Biochemist: The target is the calponin-homology (CH) domain of human plastin-3.

Target sequence: TREERTFRNWMNSLGVNPHVNHLYADLQDALVILQLYERIKVPVDWSKVNKPPYPKLGANMKKLENCNYAVELGKHPAKFSLVGIGGQDLNDGNQTLTLALVWQLMRRYT

Starting minibinder: GKKKRNYSKKEKEEAAKELKAIFKKTLKRFKKELSGPKNKKMVKAAEQIYKEMDFPKFVEYQLNN

A model of the two together, with the target as the first chain:
Amino acid sequence: TREERTFRNWMNSLGVNPHVNHLYADLQDALVILQLYERIKVPVDWSKVNKPPYPKLGANMKKLENCNYAVELGKHPAKFSLVGIGGQDLNDGNQTLTLALVWQLMRRYT
Amino acid sequence: GKKKRNYSKKEKEEAAKELKAIFKKTLKRFKKELSGPKNKKMVKAAEQIYKEMDFPKFVEYQLNN
């Protein structure tokens, strides 16, 4: 959709790795979101972050762990309004909740 | 491919209007789907983001992708 293109173009303009091709599916392991926190000067402890390649068994648990960390950073230190958002919502690809977090990152960046 | 171009004032204004419409539609979805008192601050934050966004500047993020 044009909505999805609009926001993935913003993320990609910041040089995130991997490139975002599918706005919600490609955010389900939180790696791009964690890179965006660094762009708004929220430090990320990358030793806590599970990185691809993921195993075929247990991959979703590792992705969910990343999502939980991303939500925690959004609460502290970023102090975003995230009541009602958990890491599971990001990992599920919940479009409205994922995009609500993305908007707060975008506000802080711009 | 990746290109940076000079864009006329008219081209940037039209692109900014399109972005504003996209953001407005997204905000309506937030208000509809994030109803309830626990989401009130999140929706209020989204309203403020829409109000404050510099859409002409945001156009630049679209033109290099």

Structural biologist: Every structure here is computed, and every effect on binding is judged from those models rather than measured.

Biochemist: What does K25S do in the binder's first helix?

Structural biologist: This mutant is predicted to bind about as well as the starting design. Neither lysine nor serine makes a lasting contact with the target, which probably explains why length and charge matter so little here. The starting design remains our template.

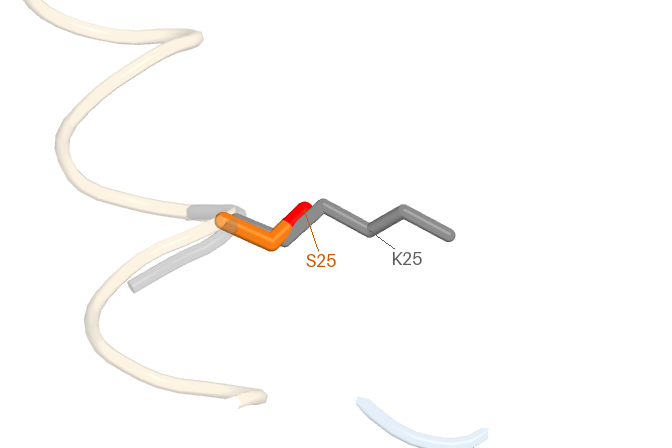
Close-up of K25S, with the old side chain gray and the new one orange; target residues, blue in other close-ups, are too distant to appear. Throughout, dashed lines are the polar contacts of just the one model drawn; some don't hold up in repeat predictions, and the text doesn't count them.

Biochemist: And I49D, in helix 2?

Structural biologist: It is predicted to bind worse. The isoleucine rests against target W103, Q104 and R107. Aspartate forms a hydrogen bond to W103 and a salt bridge to R107, but gives up Q104, and binder T26 and R29 lose some of their contacts too. In this template, the new polar bonds apparently don't repay the loss of nonpolar packing.

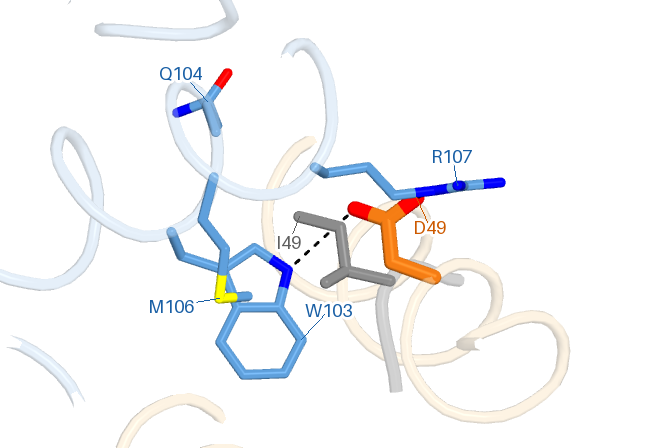
The I49D swap beside target W103, Q104, M106 and R107.

Biochemist: What about E33Q, late in helix 1?

Structural biologist: Predicted binding is worse. Both side chains touch target T96 and hydrogen bond to it, so the local contacts don't explain the difference. A few contacts shift elsewhere, but none is a clear cause.

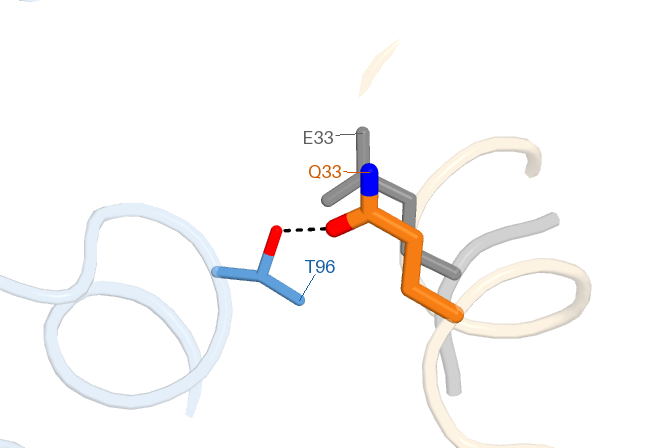
The E33Q swap next to target T96.

Biochemist: How does E33S/K38Y/N65L fare?

Structural biologist: That mutant is predicted to bind far worse. In the template, binder E33 hydrogen bonds to target T96, K38 in helix 2 grazes target V83, and the terminal N65 hydrogen bonds to the backbone of target N9. Serine may be too short for the first bond, and a leucine side chain can't form hydrogen bonds. The mutant can't be placed reliably on the target, though, and no single swap can be blamed.

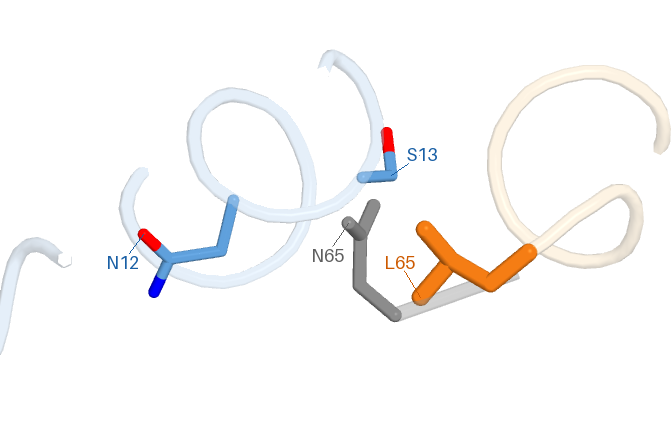
The N65L swap near target N12 and S13, with the old binder superimposed on the new pose.

Biochemist: What happens with F58Y, in helix 3?

Structural biologist: Far worse binding is predicted. The phenylalanine lies against target W10 and M106. Tyrosine adds only a hydroxyl, but burying one among nonpolar groups without a bonding partner is costly. That is only a possible reason, since the mutant's position is too uncertain to show its contacts.

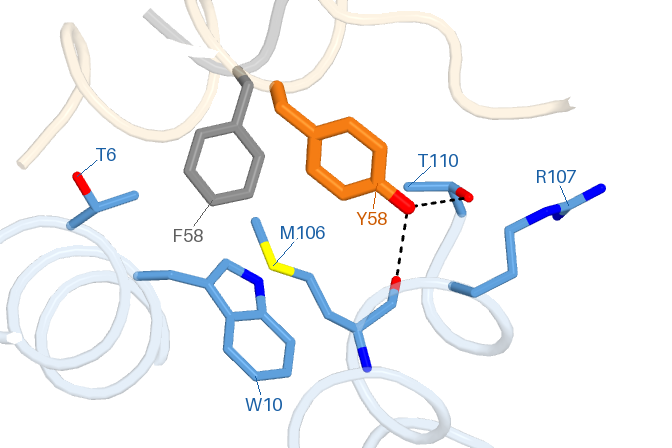
The F58Y swap among target T6, W10, M106, R107 and T110.

Biochemist: And M42D, back in helix 2?

Structural biologist: It is predicted to bind worse than the template. Methionine contacts target I85 and A100. Aspartate instead engages the target's loop, hydrogen bonding to S81 and the backbone of L82, V83 and G84, while binder F23 loses target M106. A carboxylate must shed water to make such bonds, so they may be worth less than the hydrophobic contact they replace.

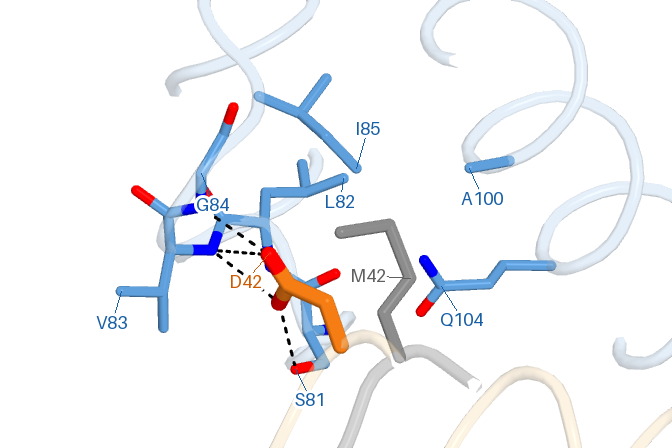
The M42D swap with the target's S81 to I85 loop, A100 and Q104.

Biochemist: What does T26F do in helix 1?

Structural biologist: The prediction is for much worse binding. Threonine hydrogen bonds to target E3 and fits against E3, L99 and W103. A phenyl ring can't make that bond and is probably too large for the space, although no dependable model of the mutant complex emerges to confirm it.

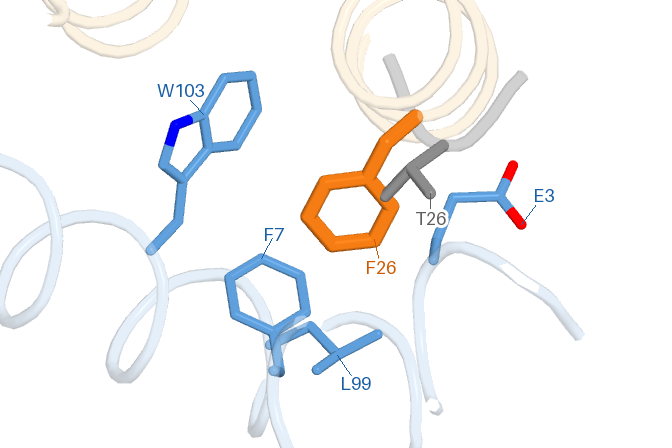
The T26F swap amid target E3, F7, L99 and W103.

Biochemist: How about A45Q/F58W/N65Q?

Structural biologist: Together they give a mutant predicted to bind worse. Binder A45, in helix 2, only brushes target R107, whereas glutamine hydrogen bonds to it. Binder W58 keeps target W10 and M106 and adds T6 and F7, while Q65 keeps the bond to target N9 and also reaches N12 and S13. Elsewhere, however, binder T26, R29 and L34 lose their respective contacts with target L99, T96 and L97. The larger side chains may gain locally at the expense of the overall fit, but their effects can't be separated.

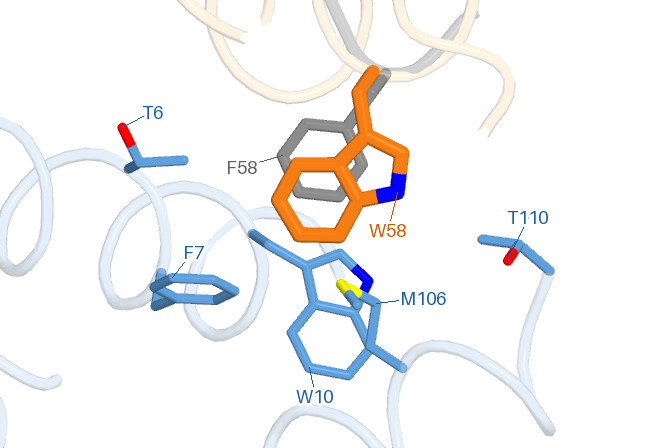
The F58W swap with target T6, F7, W10, M106 and T110.

Biochemist: And R29K, in helix 1?

Structural biologist: It is predicted to bind far worse. Arginine makes both a salt bridge to target E3 and a hydrogen bond to target T96. Lysine keeps the charge, but its single amino group may be unable to stand in for arginine's broad, longer-reaching guanidinium. Its own contacts are unknown, because the binder's placement becomes unreliable.

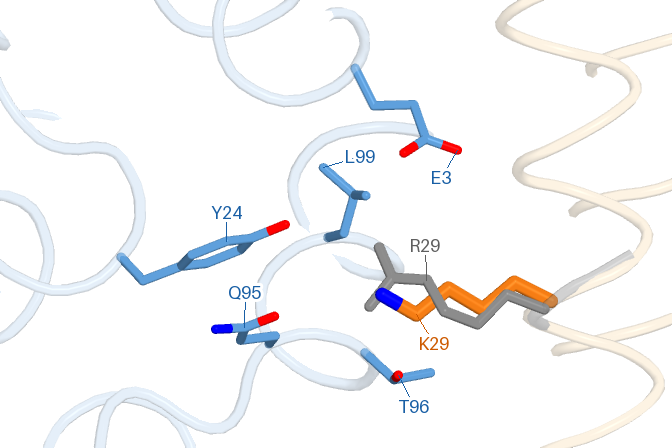
The R29K swap near target E3, Y24, Q95, T96 and L99.

Biochemist: What comes of K41E, in helix 2?

Structural biologist: Predicted binding is essentially unchanged. Either residue merely skims target S81, so the position seems too peripheral for a charge reversal to matter. The template is still the starting design.

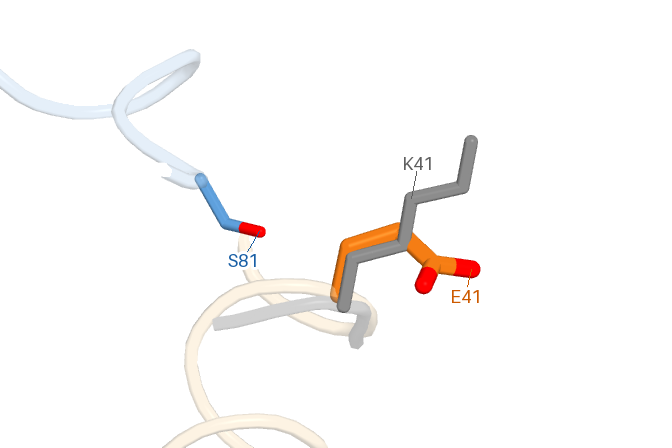
The K41E swap beside target S81.

Biochemist: What about T26H/F30L/N65L?

Structural biologist: This combination is predicted to bind far worse. In helix 1, binder F30 covers target T96, L99, A100 and W103, one turn from T26 and its bond to target E3. Histidine may crowd that site, leucine may underfill the ring's place, and L65 has no amide to offer target N9. With no trustworthy arrangement for the mutant, any of these could contribute.

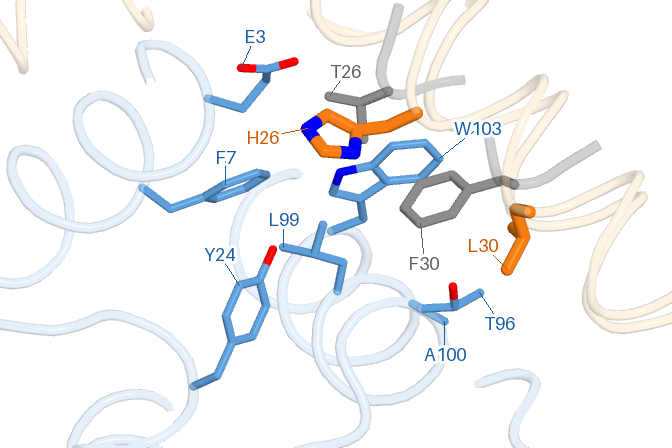
The T26H/F30L swaps with target E3, F7, Y24, T96, L99, A100 and W103.

Biochemist: And I49D/M53F/F58L?

Structural biologist: This mutant is predicted to bind better, and it becomes the template. In the loop after helix 2, binder M53 touches only target M106, whereas phenylalanine spans W103, M106 and R107. Binder D49 loses target Q104 but stays against W103 and forms a salt bridge with R107. Binder L58 keeps target M106 and trades W10 for T110.

Since I49D alone is unfavorable, the gain presumably depends on one or both of its companions. Perhaps the new ring restores nonpolar cover around the aspartate, but neither M53F nor F58L is seen alone.

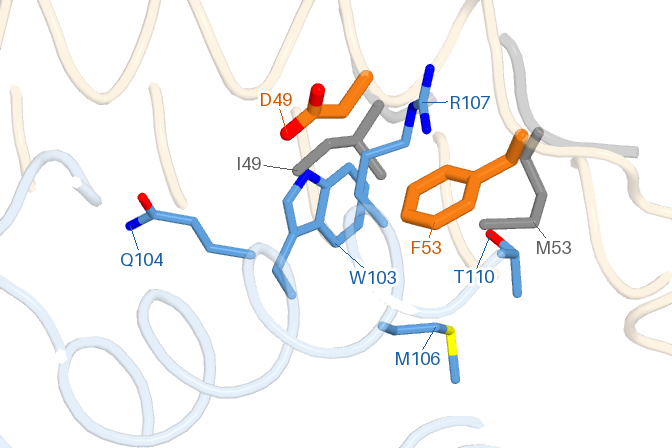
The I49D/M53F swaps against target W103, Q104, M106, R107 and T110.

Biochemist: On that template, what does F23M do in helix 1?

Structural biologist: It is predicted to bind about equally well, so F23 stays. The ring contacts target T6, F7, W103 and M106, and methionine retains all but T6. A flexible hydrophobic chain seems able to cover this patch much as an aromatic ring does.

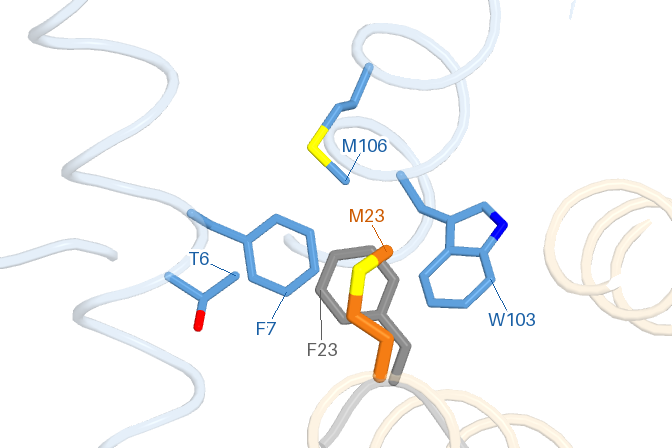
The F23M swap among target T6, F7, W103 and M106.

Biochemist: And E18Q, earlier in the same helix?

Structural biologist: Better binding is predicted, and the swap joins the template. The glutamate forms a salt bridge with target R2, while glutamine has no persistent target contact in this model. Binder D49 gains a hydrogen bond to target W103 elsewhere, but the contacts don't really explain why giving up a salt bridge helps.

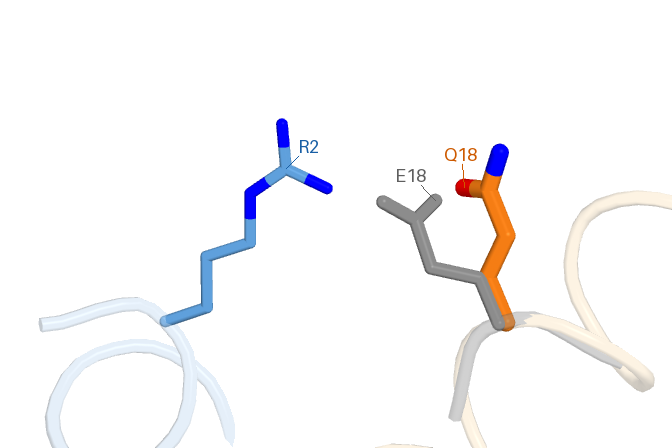
The E18Q swap near target R2.

Biochemist: What happens with A46L, in helix 2?

Structural biologist: The mutant is predicted to bind better, so L46 is carried forward. Alanine reaches only target W103. Leucine nestles against target A100, W103 and Q104, with a backbone hydrogen bond to W103. It probably fills space along the target helix that alanine leaves empty, outweighing the loss of a few other contacts, including binder D49's hydrogen bond to W103.

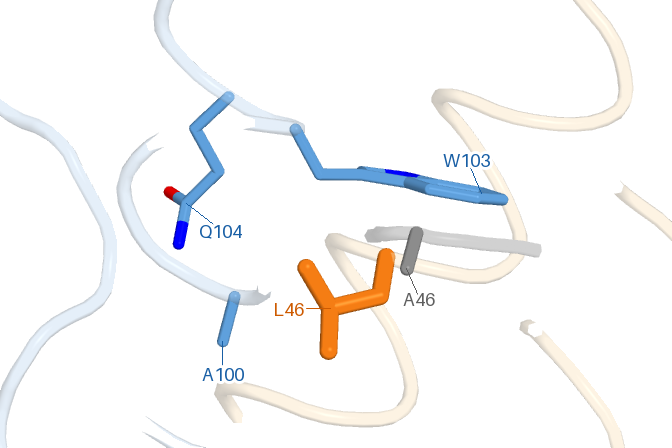
The A46L swap against target A100, W103 and Q104.

Biochemist: How does E33R/L34Q/K41Y fare?

Structural biologist: It is predicted to bind far worse. Binder R33 touches target T96 and L97 but lacks glutamate's hydrogen bond to T96. In the adjoining binder loop, Q34 loses leucine's contact with T96, while Y41, like the lysine, hardly reaches target S81. A weaker hold around T96 is a plausible cause, though these swaps aren't seen separately.

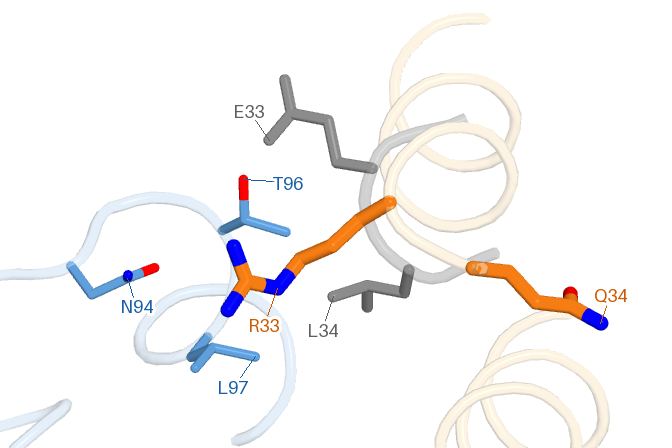
The E33R/L34Q swaps near target N94, T96 and L97.

Biochemist: Which design comes out best overall?

Structural biologist: The one carrying E18Q/A46L/I49D/M53F/F58L. It is predicted to bind far better than the start, and its interface is modelled with confidence. In this complex, binder Q18 does hydrogen bond to target R2, and the salt bridge to target R107 comes from binder E52, with D49 simply lying alongside. Those polar details vary between models.

Final sequence: GKKKRNYSKKEKEEAAKQLKAIFKKTLKRFKKELSGPKNKKMVKALEQDYKEFDFPKLVEYQLNN

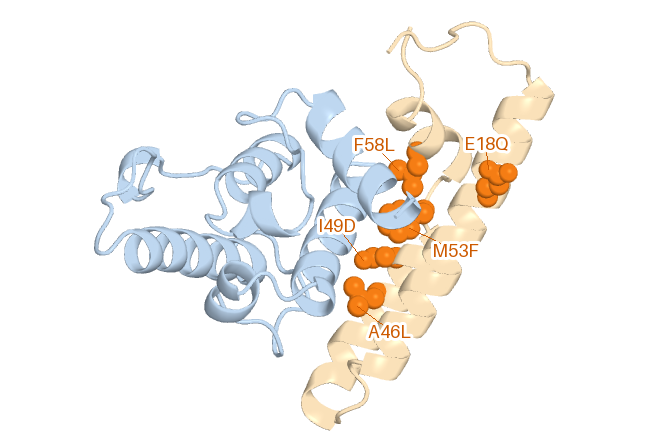
The whole final complex, with the target pale blue, the binder pale orange and side chains that differ from the start as orange spheres.

Biochemist: So what does this target want from a binder?

Structural biologist: The predictions favor hydrophobic cover around target W103 and its neighbors A100 and M106. On the binder, that means phenylalanine or methionine at 23, phenylalanine retained at 30, leucine rather than alanine at 46, and F53 with L58 and D49 as a set. Binder M42 extends that cover to target I85.

Around this core, they favor keeping specific polar partners: binder T26 and R29 for target E3, E33 for target T96, and a neutral glutamine at 18. Binder E52, Y61 and Q62 also contact the target, but are never varied. The swaps tried singly at binder positions 25 and 41 make little difference.

The models argue against bulk at 26, lysine at 29, replacing E33, aspartate at 42, tyrosine at 58, and I49D on its own. On this surface, extra hydrogen bonds don't reliably improve predicted binding when they cost nonpolar packing.